# Nanobody design against a Streptomycetaceae protein-tyrosine-phosphatase

An aspartate on one of the target's helices sits in the middle of this binding site, placing a negative charge among valines, alanines and glutamines. The target is a protein-tyrosine-phosphatase from Streptomycetaceae, possibly a single domain of it, and the binder is a 123-residue nanobody. All structures and binding outcomes here are computed predictions, not measurements.

Target sequence: MFRHPKRHRILVVCLGNHNRSPLAAAVLAHTGGEKVEVRSAGLRERHVGGPAHSNAIRAAEDAGYDIRDHRAVKVNHRMLDWADAVLAMDHAVLAELRTMADGTPAAGKLDLYVSGEDVPDPWESDYAAYQVCVDTIQAGAVRHLPDLEN

Starting nanobody: QVKLEESGGGSVQAGGSLRLSCAASGHTSIRFIMGWFRQVPGKEREGVARINNGDGGTWYADSVRDRFTISQDNAKNTVYLQMNSLKLEDTAIYYCTLLLVDLERDGKVTYVWGQGTQVTVSS

Modelled complex:
């Protein structure tokens, strides 16, 4: 048996890698299956090494995803180099990634997760905000997975 | 200008039934998800039920599973929530929701909330 074909590598980035990007990574990995390899990261160190927010874990579980083993990491240039596509959860994150990637090949990899819009940050909001976040992430996933039929 | 019109709320004794309706208008998307959230007094909002028009898939909160049924009328862009065996703790404002996905317009996602309808369950 020979090596597997190279999978499409997706890096999803939010501010803290605590709420939105772990959810998006789980959704993309589930939807893309063996065709993708998905990782997530954050711009800030605040949550590094910690799990996703308890409401994010709960909302993921309710939707059929398991992110309990997630541990937050801060984005770096090796991660940008690893990825084929880098998806920012909102415009502010995208702007910082553009600054970080300026003058490198990674600058050509950057996109918003939801076309033209922010995925709202449910931080310090109620559980319903996390459920809306998961719904939005699921709706936005299809356009990043080019081999999907429909 | 997407619009949601909710109806069917009201008062009922515990053990009774109510049927909520929500009609969506002002959109032409062929892919959307409709559903219901509720807010029980003194508690956070929570999702109740959702239905995907594309694959017909449904989702229910554990607290309402087997008592509530979500359904849709294909011709009218209307969803229904049949609420059976109602309990005192089901007393809440129920909000219809609509999530639109426009794959032909850059995958734009729009999330719309209704104004809410009161359901009151008494003993």
């Amino acid at each position: 048996m020979f090596r597997h074909p190279k999978r499409h590598r997706i890096l999803v980035v939010c501010l803290g890698n605590h709420n939105r990007s772990p959810l998006a990574a789980a959704v993309l990995a589930h939807t893309g299956g063996e065709k993708v390899e998905v990782r997530s990261a954050g711009l800030r160190e605040r949550h590094v090494g910690g799990p996703a927010h308890s409401n994010a874990i709960r909302a993921a579980e309710d939707a059929g995803y398991d992110i309990r083993d997630h541990r937050a990491v801060k984005v770096n240039h090796r991660m940008l180099d690893w990825a084929d596509a880098v998806l920012a959860m909102d415009h502010a994150v995208l702007a910082e990634l553009r600054t970080m990637a300026d003058g490198t090949p990674a600058a050509g990899k950057l996109d918003l997760y939801v076309s033209g819009e922010d995925v709202p940050d449910p931080w310090e909001s109620d559980y319903a905000a996390y459920q809306v976040c998961v719904d939005t992430i699921q709706a936005g996933a299809v356009r990043h997975l080019p081999d999907l039929e429909n | 200008q997407v619009k949601l019109e909710e109806s069917g709320g009201g008062s009922v004794q515990a053990g009774g039934s109510l049927r909520l309706s929500c009609a969506a208008s002002g959109h032409t998307s062929i892919r959307f998800i409709m559903g219901w959230f509720r807010q029980v007094p003194g508690k956070e909002r929570e999702g109740v039920a959702r239905i995907n028009n594309g694959d017909g898939g449904t989702w229910y909160a554990d607290s309402v599973r087997d008592r509530f049924t979500i359904s849709q009328d294909n011709a009218k862009n209307t969803v229904y929530l049949q609420m059976n065996s109602l309990k005192l703790e089901d007393t809440a404002i129920y909000y219809c929701t609509l999530l639109l996905v426009d794959l032909e317009r850059d995958g734009k996602v729009t999330y719309v909330w209704g104004q809410g309808t009161q359901v009151t369950v008494s003993s």

Numbering is sequential along each chain, not by an antibody scheme. The central aspartate is target Asp135. Mutations are always in the binder, and each design is built on and compared with the parent sequence, the best one up to that point.

## 1. Arg50Asn

Binder Arg50, in CDR2, lies against target Asp135 and forms a salt bridge with it. In brief, the prediction for Arg50Asn is much worse. The model cannot place the variant reliably. Asparagine is shorter and uncharged, so loss of the ion pair is the likely cause.

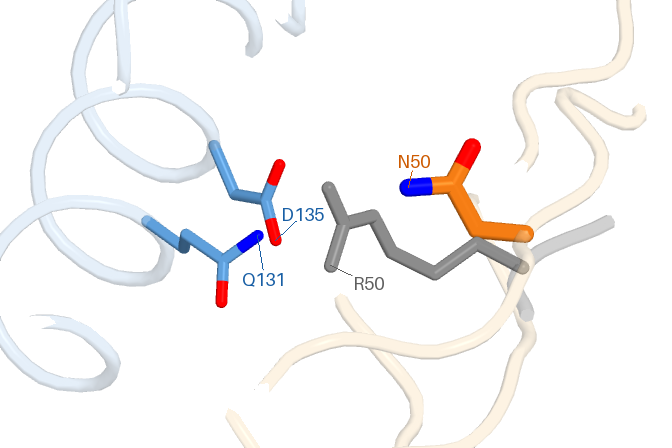
Arg50Asn near target Gln131 and Asp135, with the old side chain in gray, the new one in orange and target residues in blue. Here and below, any dashes link polar atoms that lie close in one sampled model; some don't hold up in repeat predictions, and the text doesn't count them.

## 2. Leu99Pro and Tyr111Ser

Both positions are in CDR3. Leu99 touches target Asp135, while Tyr111 rests on target Val132 and Asp135 and hydrogen bonds to the latter. With both mutations in place, the binder is predicted to fall far short of the parent sequence. No dependable pose emerges. Proline may distort the backbone and serine gives up the ring, but this design cannot separate the effects.

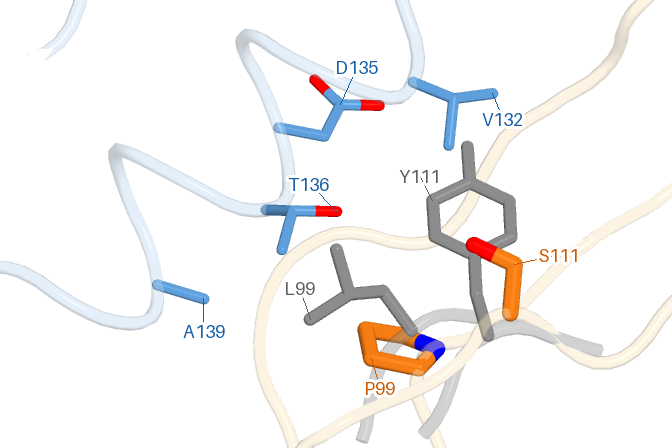
Leu99Pro and Tyr111Ser overlaid on the parent's pose, with target Val132, Asp135, Thr136 and Ala139.

## 3. Tyr111Asp

This mutation puts an acid in place of the tyrosine that contacts target Val132 and Asp135. The variant shows much poorer predicted binding, and its position on the target is uncertain. Aspartate probably covers too little of Val132, and its charge may also repel Asp135.

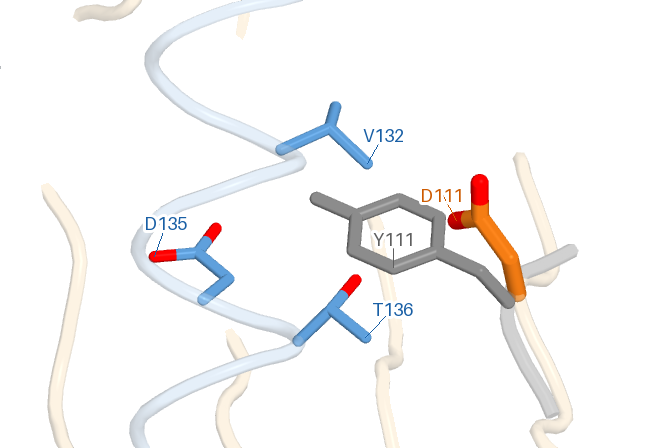
Tyr111Asp with target Val132, Asp135 and Thr136.

## 4. Tyr111Ser

Serine alone now replaces Tyr111, keeping a hydroxyl where tyrosine hydrogen bonds to target Asp135. The computed verdict is much worse, with no settled pose. Serine's hydroxyl probably cannot reach as far. This mutation is enough to account for design 2, leaving the effect of Leu99Pro unknown.

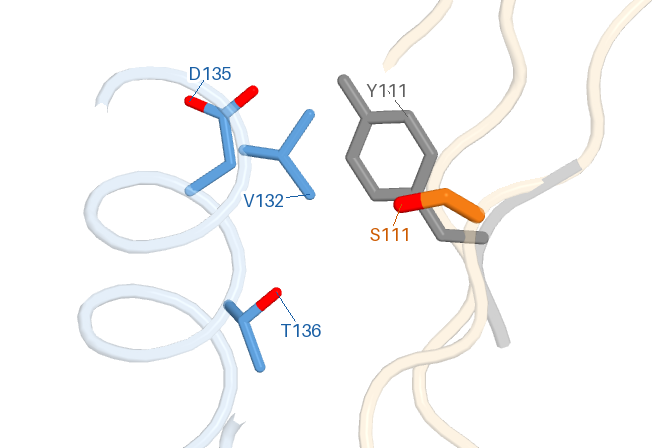
Tyr111Ser overlaid on the parent's pose, with target Val132, Asp135 and Thr136.

## 5. Arg50Leu and Tyr111Asn

These mutations replace both the salt bridge partner and the hydrogen bond partner of target Asp135. Carrying the pair, the binder greatly underperforms the parent sequence in the prediction. Its placement is unreliable. Leucine offers the carboxylate no countercharge and asparagine lacks tyrosine's reach, so either could be responsible.

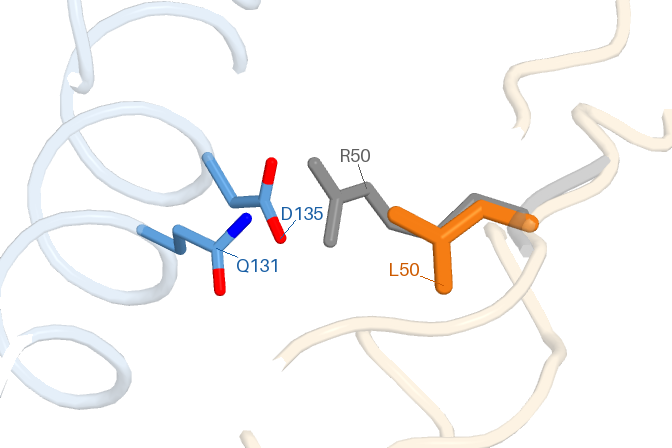
Arg50Leu overlaid on the parent's pose, with target Gln131 and Asp135.

## 6. Val109Ile

Binder Val109, in CDR3, touches Val114 in a target loop. The Val109Ile variant shows better predicted binding. Isoleucine keeps that contact and also reaches Ala139 on the target helix, although binder Asp106 loses a backbone hydrogen bond to target Ser115. The extra carbon probably fills the nonpolar space between loop and helix more fully. This design becomes the parent sequence.

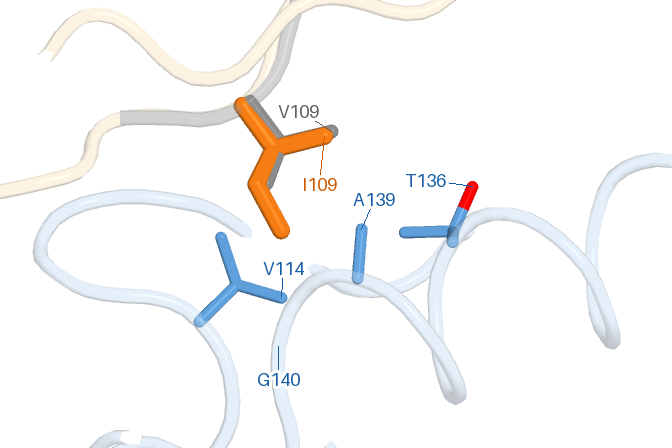
Val109Ile with target Val114, Thr136, Ala139 and Gly140.

## 7. Tyr111Lys

Lysine brings a positive charge to the position where tyrosine meets target Val132 and Asp135. Put briefly, the prediction is much worse. The model finds no trustworthy arrangement. A charge complementary to Asp135 seems insufficient here, perhaps because a flexible chain cannot replace a broad, rigid ring.

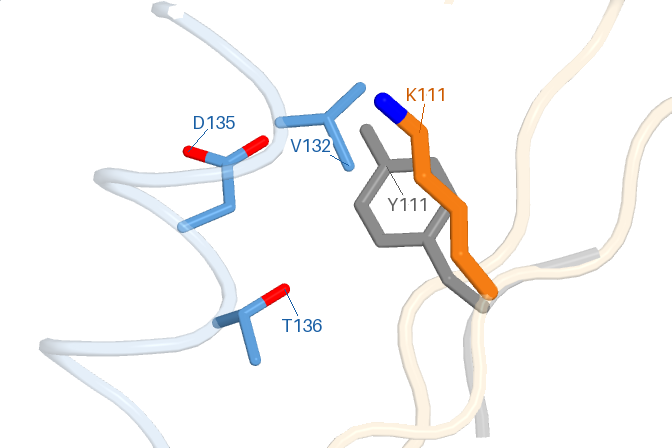
Tyr111Lys overlaid on the parent's pose, with target Val132, Asp135 and Thr136.

## 8. Trp59Asn and Tyr111Thr

Trp59, in CDR2, leans on target Asp62 and hydrogen bonds to its backbone, while Tyr111 contacts target Val132 and Asp135. With both replaced, the binder is predicted to underperform the parent sequence. The pose is undetermined. Losing aromatic surface is a plausible reason, but the earlier Tyr111 results mean that no cost can be pinned on Trp59Asn.

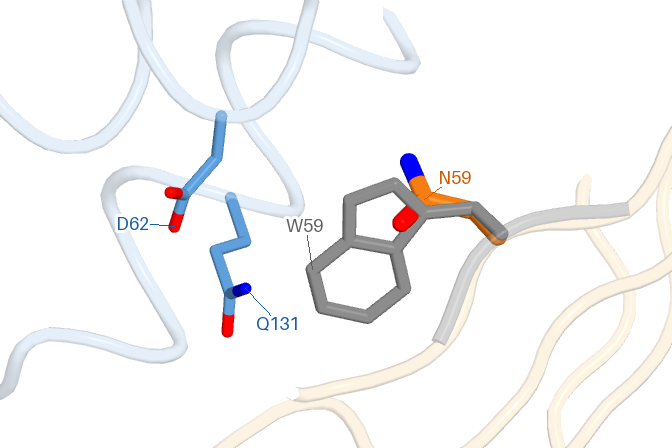
Trp59Asn overlaid on the parent's pose, with target Asp62 and Gln131.

## 9. Ile109Ser

Binder Ile109 spans target Val114 and Ala139. The Ile109Ser variant shows poorer predicted binding and cannot be positioned with confidence. A small polar side chain probably leaves this hydrophobic patch uncovered, consistent with isoleucine's advantage over valine.

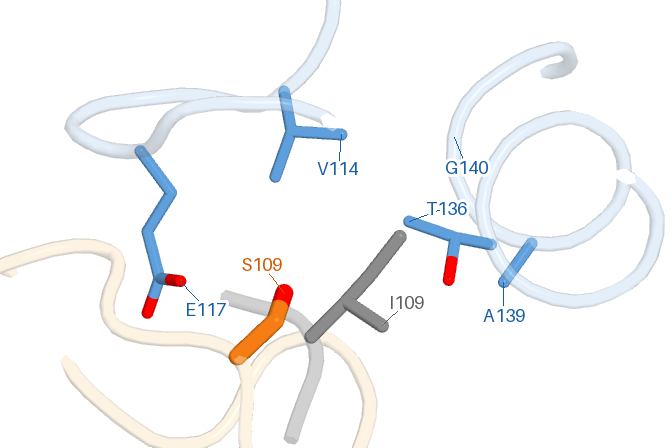
Ile109Ser with target Val114, Glu117, Thr136, Ala139 and Gly140.

## 10. Leu99Met and Ile109Val

In the parent sequence, Leu99 touches target Asp135 and Ala139, and Ile109 touches target Val114 and Ala139. In a word, the prediction for this pair is worse. Met99 keeps only Asp135, Val109 merely grazes target Thr136 and Ala139, and binder Tyr111 no longer lies snugly against Asp135. Looser packing is the likely reason. Undoing design 6 could explain the drop, so methionine's own effect is unclear.

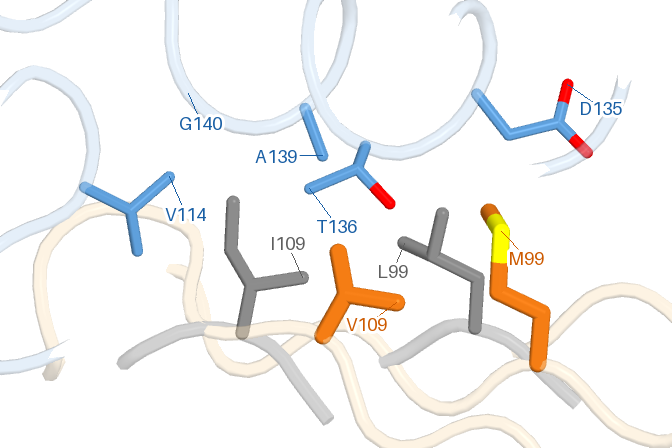
Leu99Met and Ile109Val with target Val114, Asp135, Thr136, Ala139 and Gly140.

## 11. Ile109Val and Tyr111Val

Valine replaces both the isoleucine on target Val114 and Ala139 and the tyrosine on target Val132 and Asp135. With these in place, the binder is expected to trail the parent sequence by a wide margin. No reliable complex is modelled. The starting design holds a pose with Val109, which points to the missing tyrosine as the larger problem.

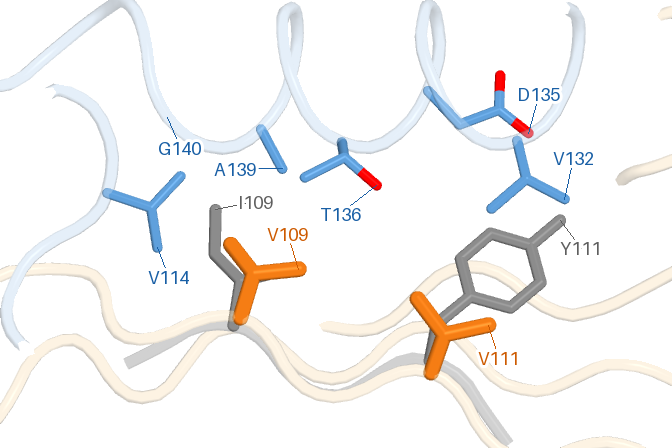
Ile109Val and Tyr111Val with target Val114, Val132, Asp135, Thr136, Ala139 and Gly140.

## 12. Arg50Thr

Threonine replaces the arginine that pairs with target Asp135. The variant shows much poorer predicted binding, and its docking is uncertain. Like asparagine, threonine is polar but short and neutral, which suggests that hydrogen bonding ability cannot substitute for reach and positive charge.

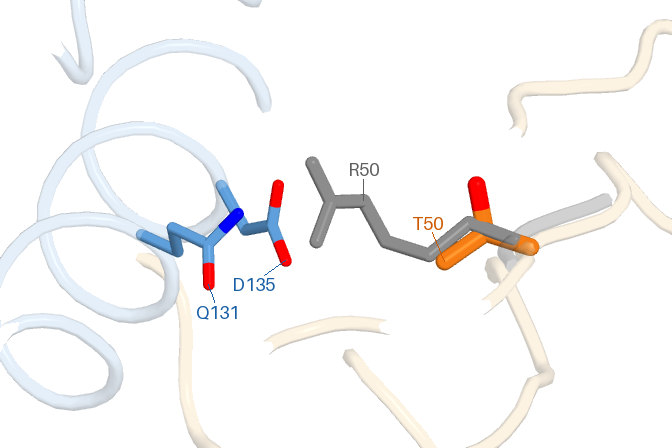
Arg50Thr overlaid on the parent's pose, with target Gln131 and Asp135.

## 13. Tyr111Ser

Serine again replaces the tyrosine on target Val132 and Asp135, this time with Ile109 present. The prediction comes down to two words: much worse. The pose is unresolved, as in design 4. Fuller packing at position 109 apparently cannot make up for the ring.

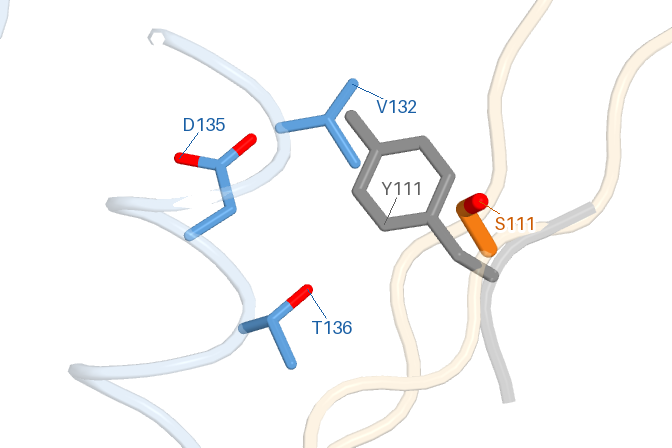
Tyr111Ser overlaid on the parent's pose, with target Val132, Asp135 and Thr136.

## 14. Arg50Lys

Lysine replaces the arginine salt bridged to target Asp135, exchanging a guanidinium group for an amine. With Arg50Lys in place, the binder is predicted to outperform the parent sequence by far. Lys50 keeps both the packing and the salt bridge, while binder Trp59 stops resting against target Asp62.

Retaining the charge probably sets lysine apart from the neutral replacements. The contacts do not explain its advantage over arginine, though a slimmer tip may fit more easily. This design becomes the parent sequence.

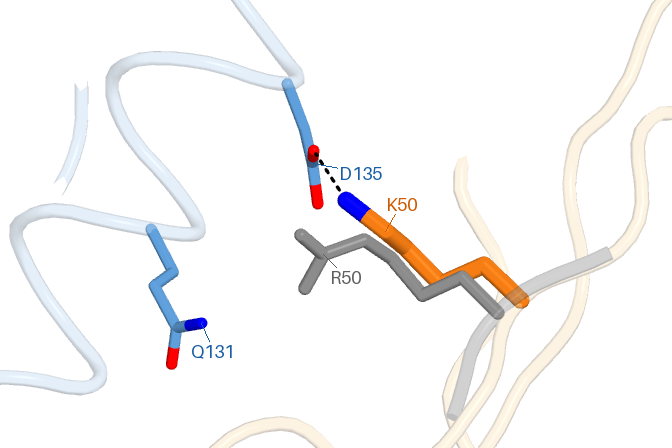
Arg50Lys with target Gln131 and Asp135.

## 15. Ile33Phe and Gly107Tyr

Ile33, in CDR1, makes no consistent contact with the target, and Gly107, in CDR3, only brushes target Val114. The double variant shows better predicted binding. Phe33 lies against target Asp135 and Gln138, and Tyr107 against target Val142 and Arg143. Binder Phe32 now meets target Gln138 and Ala139, and Trp59 returns to Asp62, while binder Lys108 loses its packing and salt bridge with target Glu117.

Covering more of the helix probably outweighs that loss, although neither mutation can be credited alone. Both are kept.

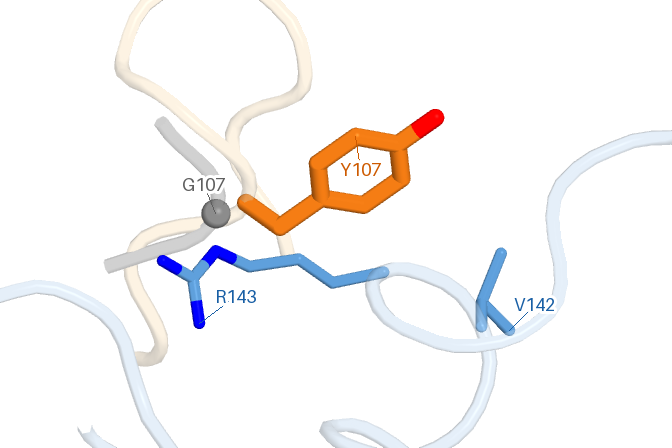
Gly107Tyr with target Val142 and Arg143.

## The best design

Design 15 is the best overall, carrying Ile33Phe, Arg50Lys, Gly107Tyr and Val109Ile. It is predicted to bind far better than the starting nanobody, and its interface is modelled with confidence.

Final sequence: QVKLEESGGGSVQAGGSLRLSCAASGHTSIRFFMGWFRQVPGKEREGVAKINNGDGGTWYADSVRDRFTISQDNAKNTVYLQMNSLKLEDTAIYYCTLLLVDLERDYKITYVWGQGTQVTVSS

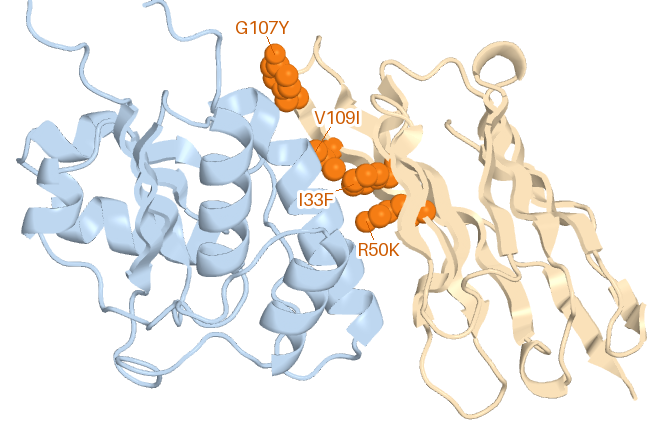
The final complex, with the target in pale blue, the binder in pale orange and side chains that differ from the start as orange spheres.

## What this target wants from a binder

The predictions favor surrounding target Asp135 with a long, positive side chain at binder position 50, preferably lysine, and a tyrosine at 111 that also covers target Val132. No other aromatic is tested at 111, so the roles of ring and hydroxyl remain unseparated. Near target Val114 and Ala139, they favor isoleucine at 109, with Leu99 alongside. Aromatics at 33 and 107 are favored as a pair, extending coverage to target Gln138, Val142 and Arg143.

The binder's framework also contributes in the model, though it is never varied: Phe37 contacts target Ala128 and Gln131, the Gly47 backbone hydrogen bonds to Gln131, and Arg45 pairs with target Asp126. Binder Glu44 ends up close to that same aspartate, a possible repulsion that remains untested.

The predictions argue against shorter neutral residues at 50, nonaromatic residues at 111, and smaller or polar residues at 109.